# Antibody mutations against BQ2027_MB2009

The target is the cellulose/chitin binding protein BQ2027_MB2009 from Mycobacterium bovis.

Target sequence: ATARATLSVTSTWQTGFIARFTITNSSTAPLTDWKLEFDLPAGESVLHTWNSTVARSGTHYVLSPANWNRIIAPGGSATGGLRGGLTGSYSPPSSCLLNGQYPCT

Starting antibody Fv, numbered sequentially along each chain: VH: QVQLVQSGAEVKKPGSSVKVSCKASGGTFSDFDINWVRQAPGQGLEWMGGINIGSGTANYAQKFQGRVTITADKSTSTAYMELSSLRSEDTAVYYCARPDEDRISYIYTLDVWGQGTTVTVSS VL: QSVLTQPPSASGTPGQRVTISCSGSSSNIGANAVNWYQQLPGTAPKLLIYDVDKRPSGVPDRFSGSKSGTSASLAISGLQSEDEADYYCAAEDNSLGGLVFGGGIKLTVL

Predicted structure:
Amino acid sequence: ATARATLSVTSTWQTGFIARFTITNSSTAPLTDWKLEFDLPAGESVLHTWNSTVARSGTHYVLSPANWNRIIAPGGSATGGLRGGLTGSYSPPSSCLLNGQYPCT
Amino acid sequence: QVQLVQSGAEVKKPGSSVKVSCKASGGTFSDFDINWVRQAPGQGLEWMGGINIGSGTANYAQKFQGRVTITADKSTSTAYMELSSLRSEDTAVYYCARPDEDRISYIYTLDVWGQGTTVTVSS
Amino acid sequence: QSVLTQPPSASGTPGQRVTISCSGSSSNIGANAVNWYQQLPGTAPKLLIYDVDKRPSGVPDRFSGSKSGTSASLAISGLQSEDEADYYCAAEDNSLGGLVFGGGIKLTVL
């Protein structure tokens, strides 16, 4: 039983994009204080997030839980997303990790 | 501050179509979704669908799939909702709504609402 | 039938605290934020609470929201006559792929 994260783009346009994440707890224990981190290429940024908060260090971003989805019950999930800024062609995030350990799928 | 102004009331016969417009002013049009919500007399709110203005991609509630078409025109900052094959139960107030641009950019936070467009379907 | 379940009505007297409930499922309230809308007679709905527990500018702090599991609550403290309105909960439903509303609850201030 494991925890998993996906982070995928759902919309792109000339100046921006929308990406969505899902964190799924397939284990028998609660998943607490999850973090989802990734890098964005030059020309891309996170402008806003929902169902999470964001911290930035250079091109690296860390999404942390909102106050109400910090704990994901066994078999449960949390979903959210971000609106990104875009100059040039869109490229997907890289180095996506859940809790510093599990590559996003 | 963003405002949404909708087209005026419509009286339609069964079997016809209606196209309601929603013009945005005072904000950034292209960065947010426009959603359409209707409310039949004495009834609750019902989401019909929405459109991401930047990409032009629409998403529809399954109940309306095949009868509703949502589009947008960036040059006039106007979104449109067209509902076809009208029946009497389509009589409702139709609202457009979107997020405020200073809030978290979540497409389903309906912060700014149009004034509503009454569509009456009767013979 | 609405996807989210609300009682059809509630009532209170001025100064009291009223709690309005909203029941959903793991695919909507369980995984997503909940928003609340107030609708005064003859007007468009107004965003009252977003992101479960946040108030837009201009909404008094006597309105508060919360969620637990697959249910959400709106509390109104210090009830006032102008609070008489219809109240709707809303959330994204991951299974249906869109926005869902509660059926609305008519709050009467006695």

Every structure and outcome here reflects a computed picture of the interface, and none comes from an experiment.

## Heavy S55Y

What happens when heavy S55 in CDR-H2, which only grazes target S11, T12 and W13, becomes tyrosine?

Predicted affinity is about the same, so the starting design remains the incumbent, the best so far. The tyrosine lies against target S11 and W13 and hydrogen-bonds to S11, while heavy D31 gains a hydrogen bond to target W13. Why these additions bring no benefit is unclear.

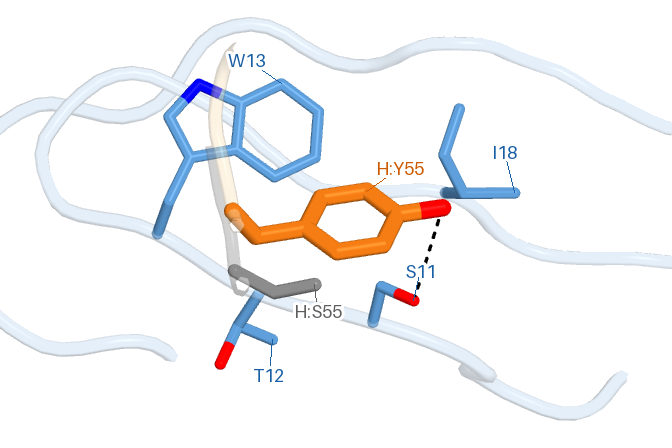
Heavy S55Y, with the old side chain gray, the new one orange, and target S11, T12, W13 and I18 blue. In every panel, a dashed line is a polar contact in that particular model; the discussion ignores those that don't recur across predictions.

## Heavy D31L

Heavy D31 in CDR-H1 forms a salt bridge with target R83. How does leucine fare there?

The variant is a far poorer predicted binder and is dropped. It cannot be placed reliably on the target. Leucine is close to aspartate in size but uncharged, so the likely cost is the lost attraction to arginine.

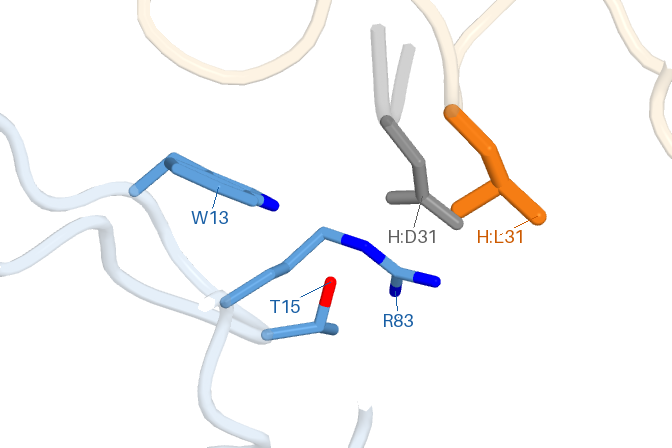
Heavy D31L with target W13, T15 and R83.

## Heavy D31V + light V52M

What if valine replaces that salt-bridging heavy D31, while light V52, a CDR-L2 residue resting on target W68, becomes methionine?

This pair is predicted to bind far worse, and the incumbent stays. No dependable pose emerges. Losing the aspartate's charge could explain both this trial and the last, leaving the methionine's own effect unknown.

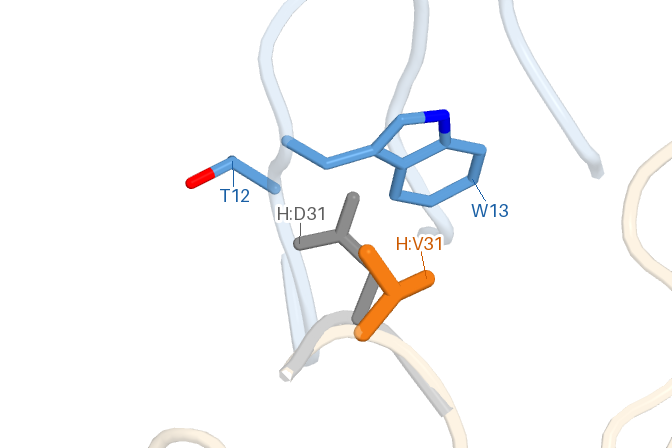
Heavy D31V with target T12 and W13, the old binder superimposed on the new pose.

## Light N32F + light E92F

Light N32 in CDR-L1 hydrogen-bonds to target T79, and light E92 in CDR-L3 forms a salt bridge with target R20. What does phenylalanine at both positions do?

Predicted affinity is far lower, so neither mutation is kept. The pose is too uncertain to read contacts from. Phenylalanine can reproduce neither polar interaction, and its bulk may crowd the interface, but the trial cannot divide the blame.

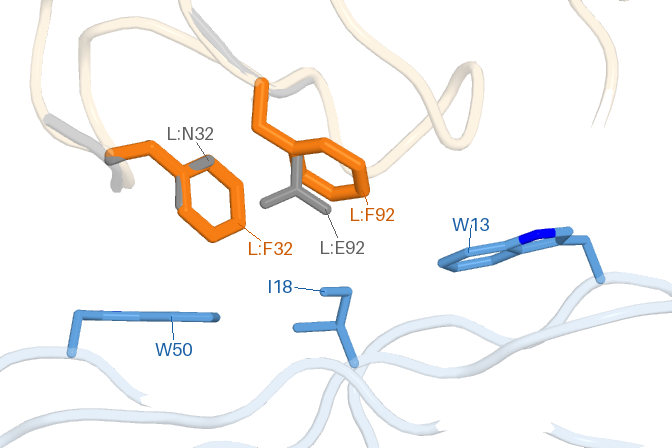
Light N32F + light E92F with target W13, I18 and W50, the old binder superimposed on the new pose.

## Light N32Q

Suppose light N32 keeps its amide but grows by one carbon. Does that matter, given its hydrogen bond to target T79?

The mutation is predicted to be tolerated, without displacing the incumbent. Glutamine leans on target T79 and hydrogen-bonds to target N51 instead, while light A31 meets target S77. One polar partner seems to substitute for another.

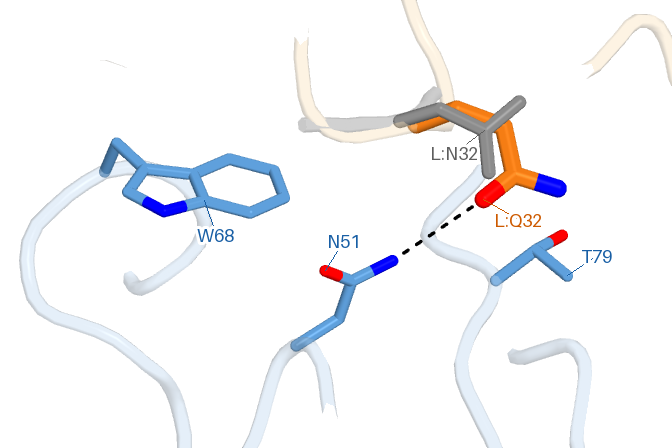
Light N32Q with target N51, W68 and T79.

## Heavy Y106S + light N32Q

Heavy Y106 in CDR-H3 sits against target W50. What follows if it shrinks to serine while light N32, the partner of target T79, again becomes glutamine?

Predicted binding hardly changes, and the incumbent holds. Serine still touches target W50, and glutamine repeats its contacts with target N51 and T79. Heavy F32 meets target R83, while light D51 loses a hydrogen bond to target W68. The ring at heavy 106 appears dispensable.

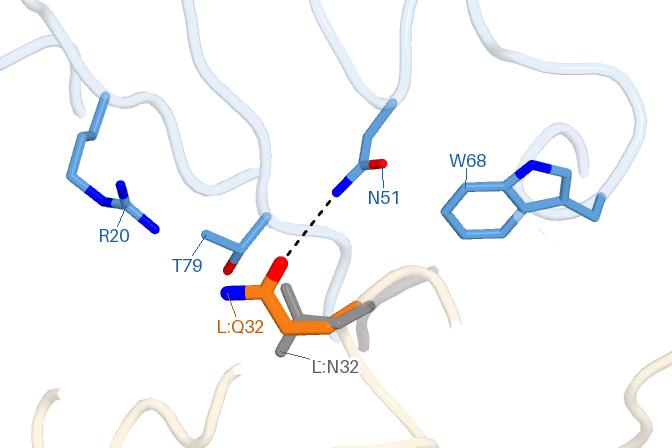
Light N32Q with target R20, N51, W68 and T79.

## Heavy Y106F + light D51T

What about removing the hydroxyl of heavy Y106, beside target W50, and putting threonine at light D51, which hydrogen-bonds to target W68 from CDR-L2?

The result is a comparable predicted binder and is not carried forward. Phenylalanine stays against target W50, and threonine touches target W68 without hydrogen bonding. Light N32 and D53 lose their bonds to target T79 and N67, respectively. Gains elsewhere may compensate: heavy N52 and S55 hydrogen-bond to target S11, and heavy F32 contacts target R83.

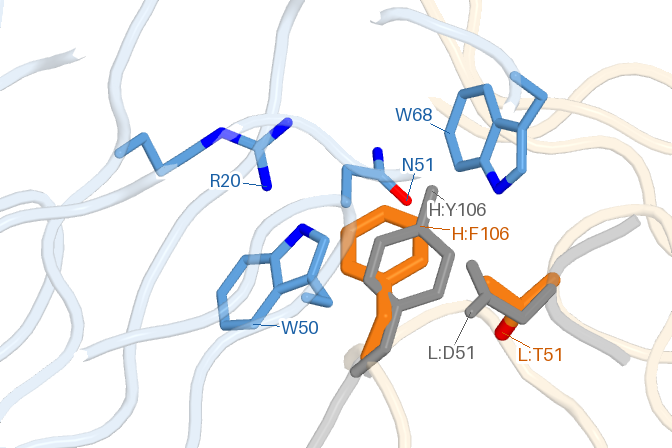
Heavy Y106F + light D51T with target R20, W50, N51 and W68.

## Heavy G54P + light A31S

Heavy G54 in CDR-H2 scarcely reaches target W13, while light A31 in CDR-L1 hydrogen-bonds through its backbone to target T79. How do proline and serine, respectively, compare?

Together they are predicted to bind better, and this becomes the incumbent. Heavy P54 and S55 now rest against target W13, and light S31 keeps the backbone bonds. Proline plausibly stiffens the loop and offers the tryptophan a nonpolar surface, though neither mutation is tested alone.

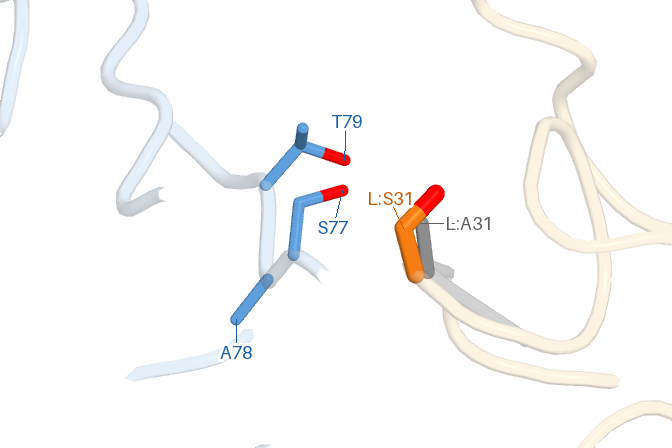
Light A31S with target S77, A78 and T79.

## Heavy I104F + light A33Q

Heavy I104 in CDR-H3 contacts target H48, and light A33 in CDR-L1 contacts target W68. What comes of enlarging them to phenylalanine and glutamine?

Predicted affinity is slightly higher, and both mutations join the incumbent. Phenylalanine lies against target H48 and R83. Glutamine retains the contact with target W68 and adds a hydrogen bond to target N51. The longer reach of either could account for the small gain.

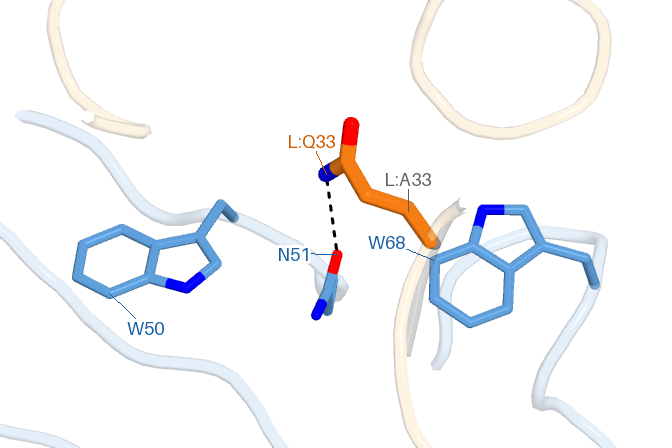
Light A33Q with target W50, N51 and W68.

## Heavy N52I

Heavy N52 in CDR-H2 makes only glancing contact with target S11 and W13. What does isoleucine do in its place?

This mutation is predicted to be advantageous and gives a new incumbent. Isoleucine nestles against target I18, and heavy S55 gains a hydrogen bond to target S11. A hydrophobic side chain probably suits that nonpolar strand residue better than an amide does.

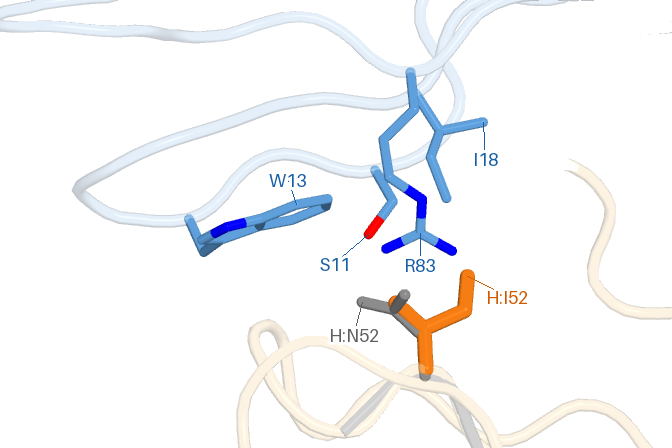
Heavy N52I with target S11, W13, I18 and R83.

## Heavy F104Y

In the incumbent, heavy F104 lies against target H48. What is the effect of adding a hydroxyl?

Predicted affinity stays about level, so phenylalanine remains. Tyrosine makes no consistent contact with the target, which suggests that the ring's contact with target H48 contributes little.

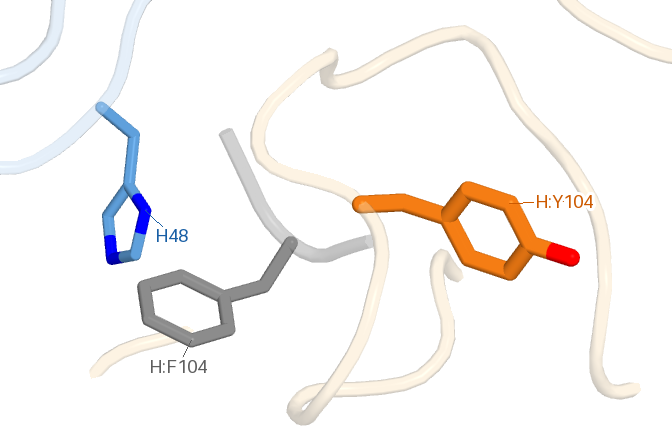
Heavy F104Y with target H48.

## Light S31Q

Light S31 and target T79 hydrogen-bond backbone to backbone. How does glutamine fare here?

It is predicted to bind about as well, and serine is retained. Glutamine preserves the backbone bond, adds a hydrogen bond to target T79 and touches target S77. Heavy I52 and S105 also meet target W13 and R83, respectively. The backbone pairing, shared by alanine, serine and glutamine, may be what matters here.

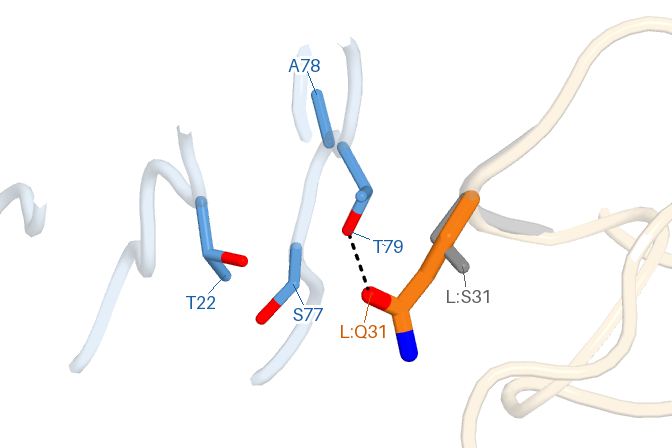
Light S31Q with target T22, S77, A78 and T79.

## Heavy F104N + light D51F

What if heavy F104, against target H48, becomes asparagine, while light D51, hydrogen-bonded to target W68, becomes phenylalanine?

The combination is predicted to be damaging and is set aside. Asparagine contacts target T49 and hydrogen-bonds to its backbone. Phenylalanine rests on target A66 and W68, with a backbone hydrogen bond to the latter. Other contacts appear, but light D53 loses its bond to target N67. That bond also vanishes with light D51T at no predicted net cost, so the contacts leave the decline unexplained.

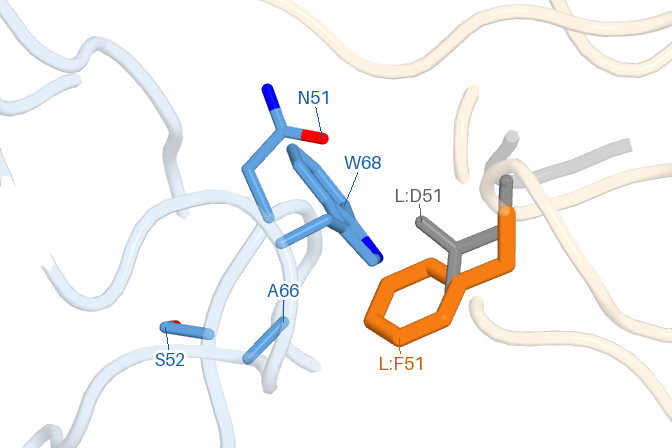
Light D51F with target N51, S52, A66 and W68.

## Heavy T57K + light Q33M

Heavy T57 in CDR-H2 just brushes target S11, while light Q33 hydrogen-bonds to target N51 and touches target W68. What do lysine and methionine, respectively, change?

Predicted affinity is essentially unchanged, and the incumbent stands. Methionine keeps the contact with target W68 but gives up the hydrogen bond. Lysine bonds to the backbone of target T10, and heavy F104 gains a backbone hydrogen bond to target R83, perhaps balancing that loss.

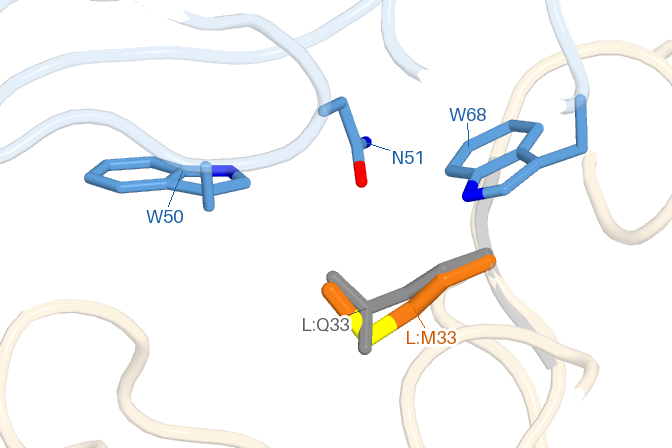
Light Q33M with target W50, N51 and W68.

## Heavy N52I + G54P + I104F and light A31S + A33Q

The best design overall carries these mutations and is a far better predicted binder than the start, with a confidently modelled interface.

Final sequence: VH: QVQLVQSGAEVKKPGSSVKVSCKASGGTFSDFDINWVRQAPGQGLEWMGGIIIPSGTANYAQKFQGRVTITADKSTSTAYMELSSLRSEDTAVYYCARPDEDRFSYIYTLDVWGQGTTVTVSS VL: QSVLTQPPSASGTPGQRVTISCSGSSSNIGSNQVNWYQQLPGTAPKLLIYDVDKRPSGVPDRFSGSKSGTSASLAISGLQSEDEADYYCAAEDNSLGGLVFGGGIKLTVL

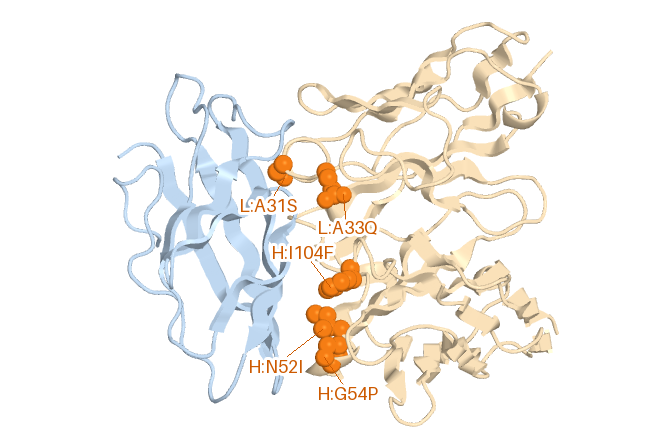
The whole final complex, with the target pale blue, the binder pale orange and side chains that differ from the start as orange spheres.

What, then, does this target want? The predictions favor nonpolar CDR-H2 side chains facing its strands: isoleucine at heavy 52 against target I18 and, less certainly because it arrives in a pair, proline at heavy 54 against target W13.

They also favor acids near the target's arginines. Light E92 pairs with target R20. In the final model, heavy D33 supplies the salt bridge to target R83, while heavy D31 holds that residue through a backbone hydrogen bond.

Around target W68, the favored design uses light Q33, V52 and K67 for packing, with polar light Q33, D51 and D53 hydrogen-bonding to target N51, W68 and N67, respectively. Light 31 and heavy 106 accept varied side chains.

The predictions argue against hydrophobic replacements for heavy D31, and against the pairs light N32F + light E92F and heavy F104N + light D51F. Extra contacts alone are no assurance of higher predicted affinity.